Biochemist: The target is a YbjN domain-containing protein from Cytophagia: MIRALLTFTFIVCTFAAQSQEDVTKKLQNRYLGFLIRESYDPEIDDDGDVEFTYNYETYYITIDANEENFFRIARLESLPLTEKGEIDRAIRICHDITKEKKVAKIYWRNDVIWTSTELLFADADGFEGIFDRAMELTEQAYDEFEEKWNEDN

The starting minibinder is: LEKVRRIIANALAEMRQALEAARGGDGAAIRKARRKIITILMKAARKIRNVLFPEESKEERRRLKRRR

Predicted structure:
């Protein structure tokens, strides 16, 4: 009885892992196909996300096999801070930007500024119609952070 | 390189716009334009580094994702 349960559990876990891999590849191919057609020269990074270049900066589309209708364009920039006053200032600037944006967000965590536009679609292919706008909103949010960060001399 | 020339041309255009917006302004307007120009130059330098050293830039971004 115990061996039969362990064998069944192993088979179920193996099938679930294979199904997750199939969804991951489906999502990757969807975004790669679009980005190649649009001449963004994309590739898959170490995390399995789709990496591409826009306006000479690196962007990512997140791959989440558990939520196929989730779309995120993201950008990460290094901002190492150790002083509490500077950390608080970075967080306040991120807050001030995010509160004025409909779909973009920006935050500081672990020495990184994370900037993204995040959407849920009823149809997973819906991202193509709004991709350019989502990318520009992500670029604009980070540009605003950089400008405000440098305002204090 | 053609990409570097485009980055520089775009930066010059942005700086020209920032200076025009400050023309005839007070000291606060001039300080705002100076800070904007610094940001434009830092942004251009980052883009040029990305073009000239793409493998280094890619590795740095991968490290940032791991720290997240």
């Amino acid at each position: 009885m115990i061996r039969a349960l362990l064998t069944f559990t192993f088979i179920v876990c193996t099938f679930a892992a294979q199904s997750q891999e199939d969804v991951t590849k489906k999502l990757q191919n969807r975004y790669l196909g679009f980005l190649i057609r649009e001449s963004y020269d994309p590739e898959i990074d170490d995390d399995g996300d789709v990496e591409f270049t826009y306006n000479y900066e690196t962007y990512y589309i997140t791959i989440d096999a558990n939520e196929e209708n989730f779309f995120r364009i993201a950008r990460l920039e290094s901002l190492p801070l150790t002083e509490k006053g500077e950390i608080d200032r970075a967080i306040r600037i991120c807050h001030d930007i995010t509160k004025e944006k409909k779909v973009a967000k920006i935050y500081w965590r672990n020495d990184v500024i994370w900037t993204s536009t995040e959407l849920l679609f009823a149809d997973a292919d819906g991202f193509e119609g709004i991709f350019d706008r989502a990318m520009e909103l992500t670029e604009q949010a980070y540009d605003e952070f950089e400008e405000k960060w440098n305002e204090d001399n | 390189l053609e990409k570097v020339r485009r980055i520089i041309a775009n930066a010059l255009a942005e700086m020209r716009q920032a200076l025009e917006a400050a023309r005839g302004g007070d000291g606060a307007a001039i300080r705002k334009a100076r800070r904007k120009i610094i940001t434009i130059l830092m942004k251009a330098a980052r883009k040029i580094r990305n073009v000239l050293f793409p493998e280094e830039s890619k590795e740095e971004r991968r490290r940032l994702k791991r720290r997240r």

Structural biologist: Every structure and outcome here is a computed prediction, with nothing measured in a lab.

Biochemist: The first round changes binder arginines 62 and 68 to glutamate. Arg62 grazes target Asp46; Arg68 rests on target Trp114. Is the binder likely to get stickier?

Structural biologist: No, likely less sticky. Glu68 keeps the tryptophan contact, but Glu62 sits against target Asp46, suggesting charge repulsion. The starting design remains the template.

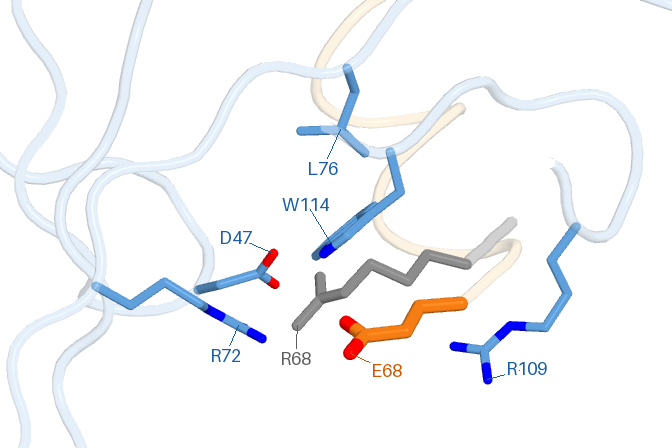
Arginine 68 to glutamate near target Arg72 and Trp114, with the old side chain gray, the new orange and target residues blue. These views use one predicted model apiece and draw its polar contacts as dashes; a bond that most other predictions lack is treated as absent in the text.

Biochemist: Is binding lost with arginine 35 to leucine and arginine 67 to tyrosine? Arg35 hydrogen-bonds to target Glu151's backbone; Arg67 salt-bridges target Asp111.

Structural biologist: No, predicted binding is preserved. Both bonds disappear, so neither seems essential. The template stays.

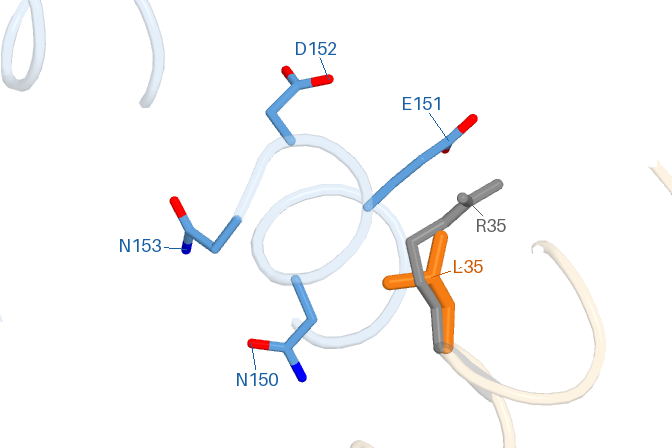
Arginine 35 to leucine near target Glu151.

Biochemist: Does arginine 61 to glutamine, against target Thr58, weaken or strengthen binding?

Structural biologist: It strengthens predicted binding and becomes the template. From helix 3, Gln61 contacts target Leu76 and hydrogen-bonds to its backbone. A smaller, neutral residue may suit these strands better.

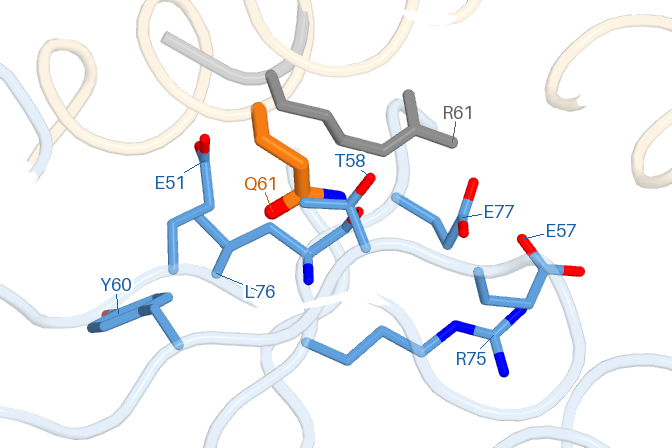
Arginine 61 to glutamine near target Thr58 and Leu76.

Biochemist: Can you tell whether glutamine 61 to methionine with lysine 47 to histidine damages the interface? Lys47 lies against target Tyr56 and Glu57.

Structural biologist: Binding likely holds; the template stays. His47 hydrogen-bonds to target Glu57, while Met61 trades its backbone bond for broader packing, perhaps an even exchange.

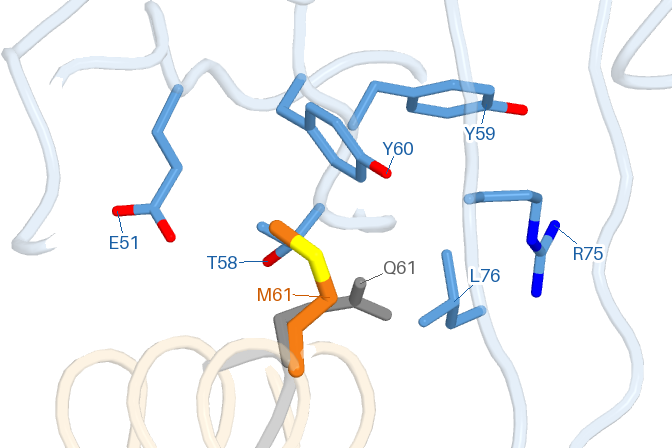
Glutamine 61 to methionine near target Tyr60 and Leu76.

Biochemist: Would I regret ordering lysine 3 to methionine with isoleucine 7 to threonine? Both touch target Tyr56 from helix 1.

Structural biologist: Probably; predicted binding gets far worse. Met3 still reaches the ring, but Thr7 hardly does. Lost hydrophobic packing may be responsible, though the changes aren't separated.

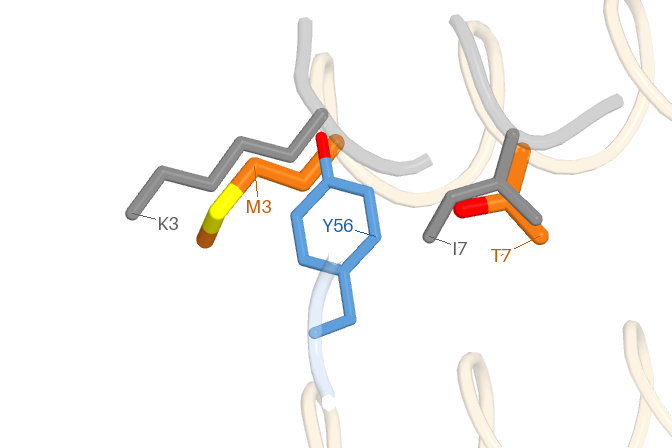
Lysine 3 to methionine and isoleucine 7 to threonine beside target Tyr56.

Biochemist: Is lysine 47 to arginine, beside target Tyr56 and Glu57, likely to make the binder stickier?

Structural biologist: No, likely unchanged, so lysine stays. Arg47 forms salt bridges with target Glu57 and Glu139, possibly offset by repulsion from target Arg75.

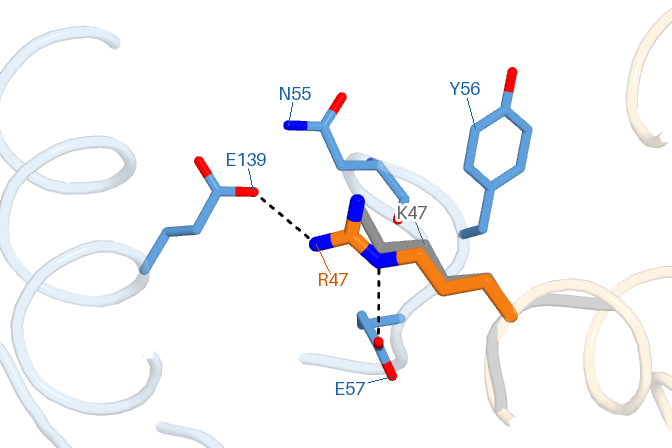
Lysine 47 to arginine near target Glu57 and Glu139.

Biochemist: Is binding lost with isoleucine 7 to lysine, on target Tyr56?

Structural biologist: Yes, predicted binding declines. Lys7 still touches the ring, but branched, hydrophobic isoleucine probably covers it better.

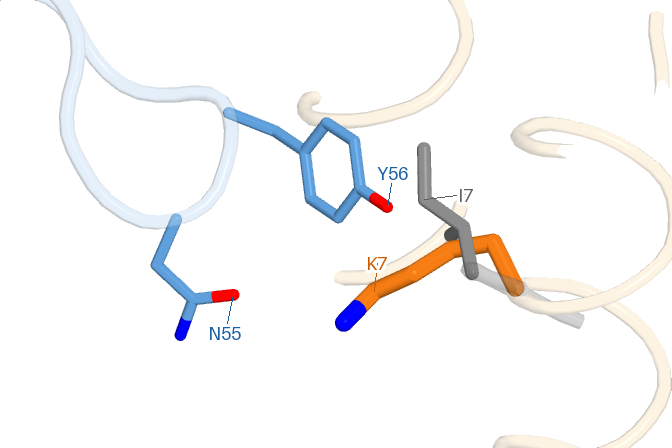
Isoleucine 7 to lysine near target Asn55 and Tyr56.

Biochemist: Does arginine 35 to glycine with arginine 62 to lysine weaken or strengthen binding? Arg35 contacts target Glu151; Arg62 now pairs with target Glu43 and Glu51.

Structural biologist: It strengthens modelled binding, and both enter the template. Lys62 pairs with target Asp46 instead. Gly35 makes little contact, but binder Arg34 gains bonds to the backbone of target Glu151 and Asn153. Removing bulk may let helix 2 settle, though either change could be responsible.

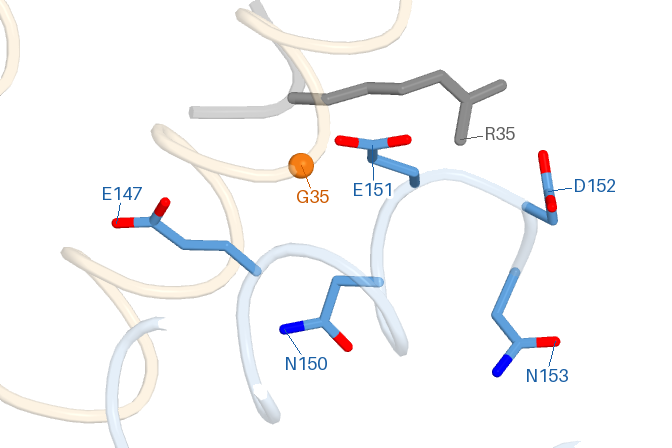
Arginine 35 to glycine near target Asn150 and Glu151.

Biochemist: Does alanine 28 to glutamate damage the interface? Ala28 has no lasting target contact.

Structural biologist: No, binding likely holds, presumably because Glu28 finds no partner either. The template stays.

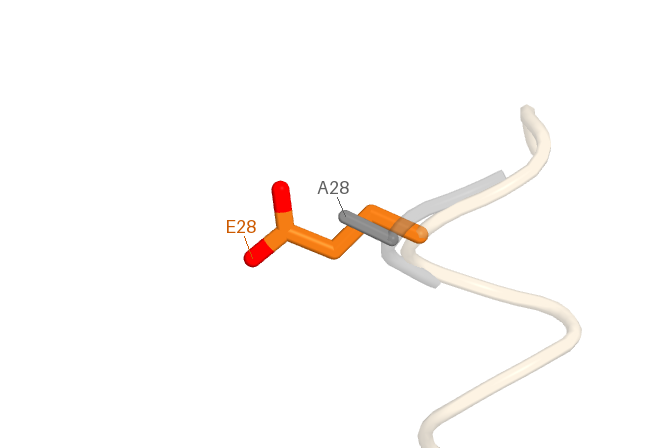
Alanine 28 to glutamate, with no target residue close enough to draw.

Biochemist: Would I regret asparagine 50 to arginine with lysine 65 to arginine? Asn50 hydrogen-bonds to target Glu57 and Tyr56's backbone; Lys65 pairs with target Asp45, Asp47 and Asp49.

Structural biologist: Probably; computed binding falls sharply. Arg65 keeps those bridges, while Arg50 pairs with target Glu57 and Glu77 but loses the backbone bond. That loss, or extra bulk at either site, may explain it.

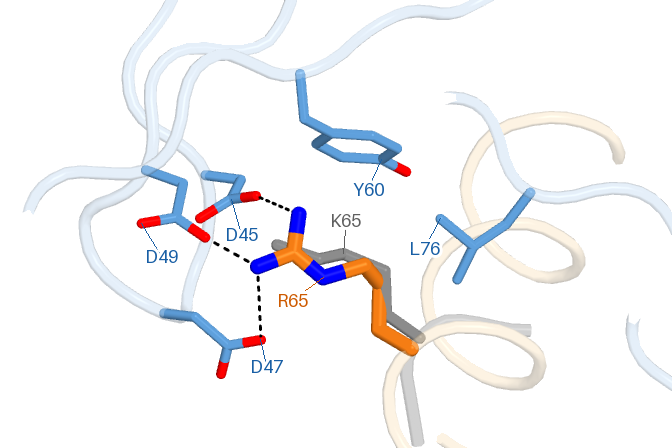
Lysine 65 to arginine near target Asp45, Asp47 and Asp49.

Biochemist: Is threonine 39 to serine with methionine 42 to glutamine likely to make it stickier? Thr39 hydrogen-bonds to target Glu146, Glu147 and Asn150; Met42 only brushes that helix.

Structural biologist: Yes, likely stickier, and both join the template. Ser39 keeps threonine's contacts, while Gln42's amide adds a hydrogen bond to target Asn150, a plausible but unisolated contribution.

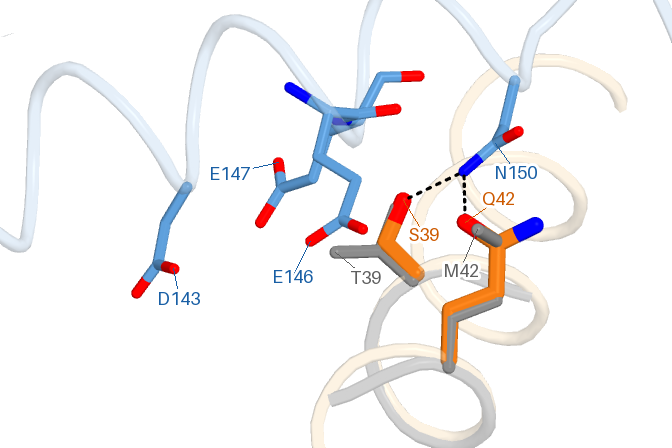
Threonine 39 to serine and methionine 42 to glutamine near target Glu146 and Asn150.

Biochemist: Is binding lost on changing that serine 39 to alanine, plus isoleucine 40 to alanine? Ile40 has no consistent target partner.

Structural biologist: No, a gain is predicted, making this the template. Ala39 loses the hydrogen bonds but stays against target Glu146 and Glu147; Ala40 remains uninvolved. Binder Lys36 gains a bridge to target Glu147. Alanines may stabilize helix 2 or improve its fit.

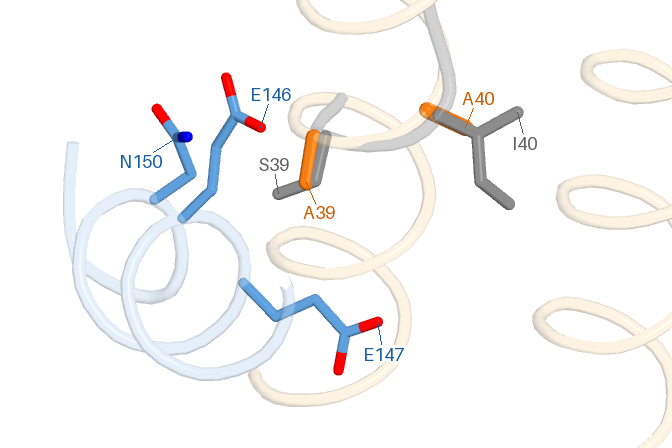
Serine 39 and isoleucine 40 to alanine, with target Glu146 and Glu147.

Biochemist: Does arginine 67 to asparagine weaken or strengthen binding? Arg67 bonds to target Asn110 and Asp111.

Structural biologist: Neither; predicted binding is steady, and the template stays. The salt bridge again seems dispensable, and Asn67's backbone still bonds to target Asn110.

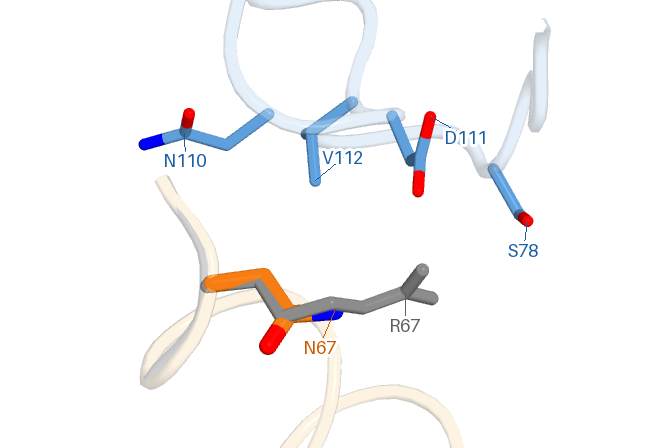
Arginine 67 to asparagine near target Asn110 and Asp111.

Biochemist: Can you tell whether glutamine 61 to valine damages the interface? Gln61 now hydrogen-bonds to target Tyr60 and Leu76.

Structural biologist: Binding likely holds, though glutamine stays. Val61 touches target Thr58 without either bond, suggesting the earlier gain came mostly from removing arginine.

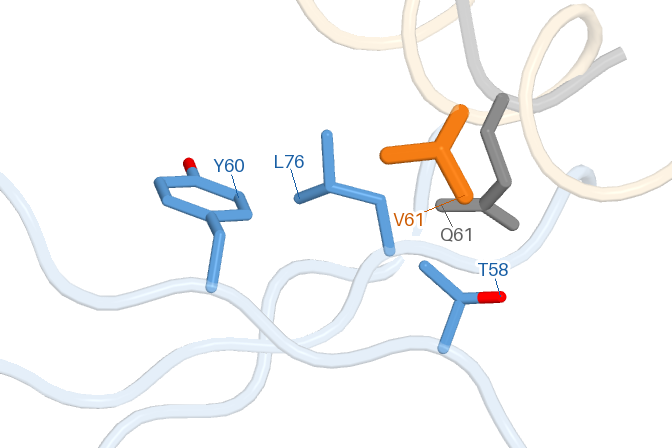
Glutamine 61 to valine near target Thr58, Tyr60 and Leu76.

Biochemist: Would I regret arginine 6 to lysine with lysine 32 to tyrosine? Arg6 hydrogen-bonds to target Tyr56; Lys32 skims target Glu151.

Structural biologist: Not really; expected binding is unchanged, as is the template. Both replacements merely graze those partners, so that hydrogen bond appears to matter little.

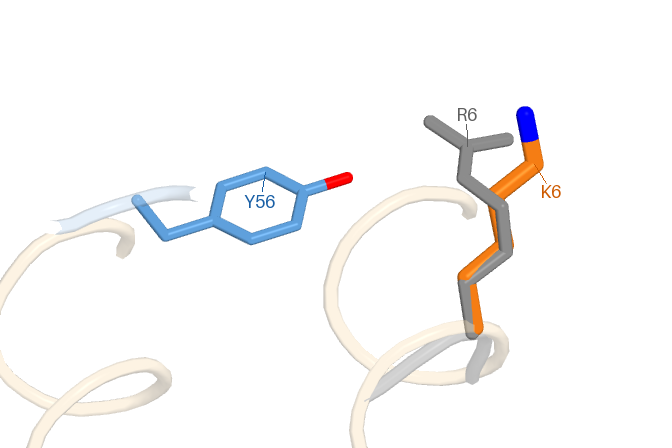
Arginine 6 to lysine beside target Tyr56.

Biochemist: Is glutamine 42 to serine with lysine 47 to leucine likely to make it stickier? They hydrogen-bond to target Asn150 and target Asn55's backbone, respectively.

Structural biologist: No, likely less sticky. Both bonds vanish: serine seems too short, and leucine's side chain cannot hydrogen-bond. Either loss could matter.

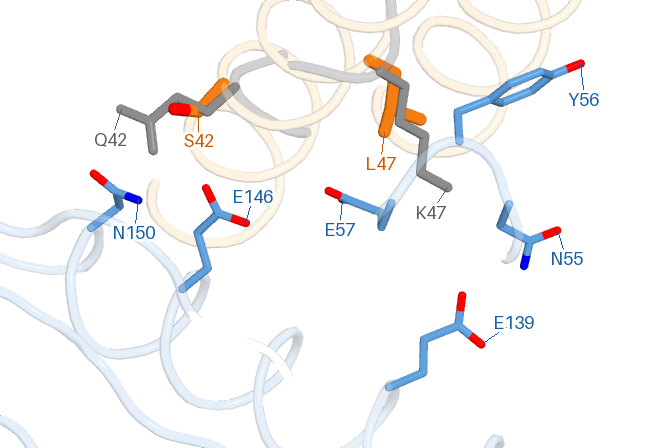
Lysine 47 to leucine and glutamine 42 to serine near target Asn55 and Asn150.

Biochemist: Is binding lost with lysine 3 to glutamate and arginine 67 to glycine? Lys3 touches target Tyr56; Arg67 engages target Asn110 and Asp111.

Structural biologist: No, predicted binding is preserved, and the template stays. Glu3 still meets the ring, while Gly67 loses both bonds. Both positions look tolerant.

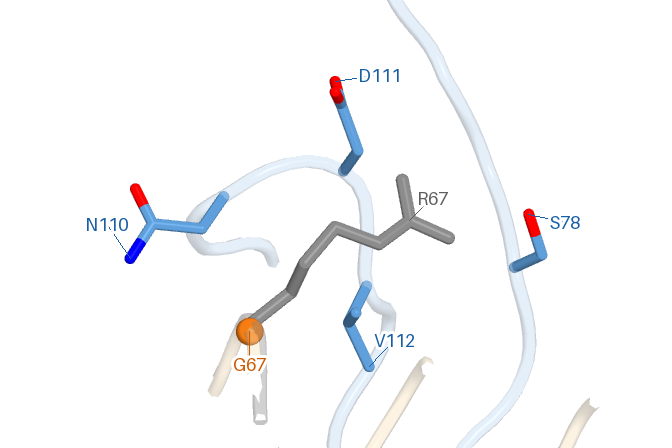
Arginine 67 to glycine near target Asn110 and Asp111.

Biochemist: Does glycine 35 to arginine with lysine 62 to arginine weaken or strengthen binding? Gly35 skims the target helix around Glu151; Lys62 pairs with target Asp46.

Structural biologist: It greatly weakens predicted binding. Arg62 returns to target Glu43 and Glu51. Arg35 bridges to target Glu151, but binder Arg34 and Ala39 lose contacts, suggesting that bulk here holds the helices apart.

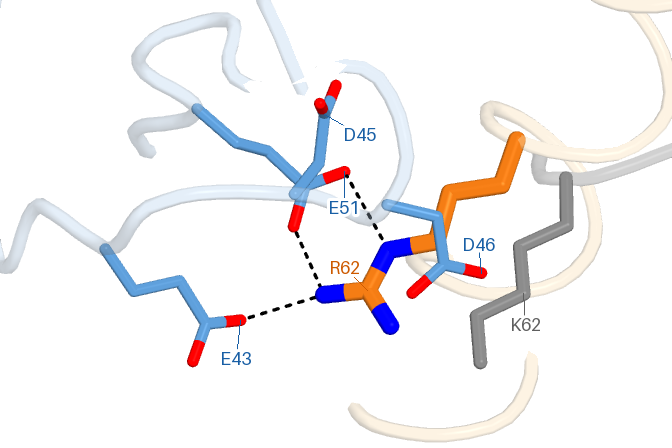
Lysine 62 to arginine near target Glu43, Asp46 and Glu51.

Biochemist: Does changing that same glycine 35 to tyrosine, with arginine 68 to threonine, damage the interface? Arg68 lies against target Leu76 and Trp114.

Structural biologist: Yes, binding likely suffers badly. Thr68 contacts target Arg109, Val112 and Trp114. Tyr35 meets target Asn150 and Glu151, while binder Arg34 loses bonds to the target backbone. Crowding again seems plausible, though threonine may contribute.

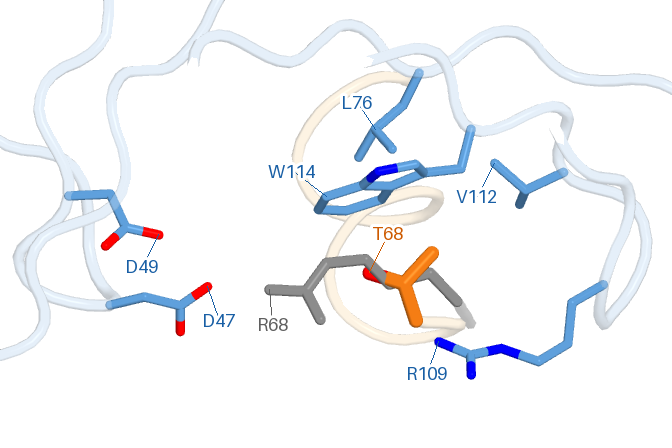
Arginine 68 to threonine near target Arg109, Val112 and Trp114.

Biochemist: Which design is best overall?

Structural biologist: The template carrying Gly35, Ala39, Ala40, Gln42, Gln61 and Lys62, predicted to bind far better than the start, with a confidently modelled interface: LEKVRRIIANALAEMRQALEAARGGDGAAIRKARGKIIAALQKAARKIRNVLFPEESKEEQKRLKRRR

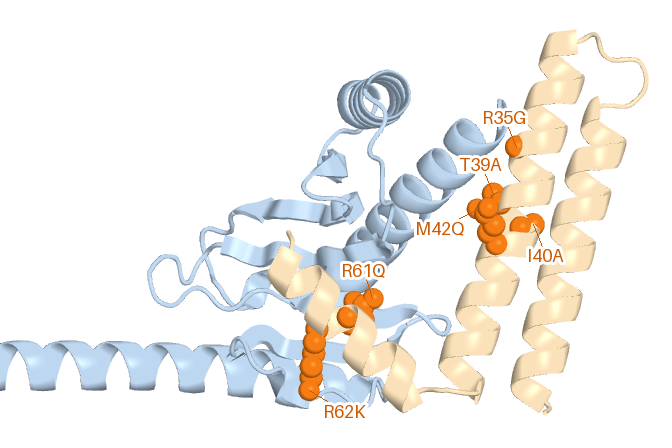
The final complex, with the target pale blue, the binder pale orange and side chains that differ from the start as orange spheres.

Biochemist: What does this target want from a binder?

Structural biologist: The predictions favor positive charges facing its acidic surface: binder Lys36, Lys43 and Arg46 on helix 2, and Lys58, Lys62 and Lys65 on helix 3, although none is tested alone. Hydrophobic packing comes from binder Ile7 on target Tyr56 and the unvaried binder Leu64 on the target strands.

Against the target helix, they favor small binder residues at 35 and 39, apparently leaving room for Arg34, plus glutamine at 42; this evidence comes from paired changes. Binder position 61 does best uncharged, and 47 with a hydrogen-bond donor, while 28 and 67 look permissive.

They disfavor threonine or lysine at 7 and, within the pairs tried, bulk at 35, glutamates at 62 and 68, and arginines at 50 and 65. An extra salt bridge seems a poor trade when it costs close packing or bonds to the target's backbone.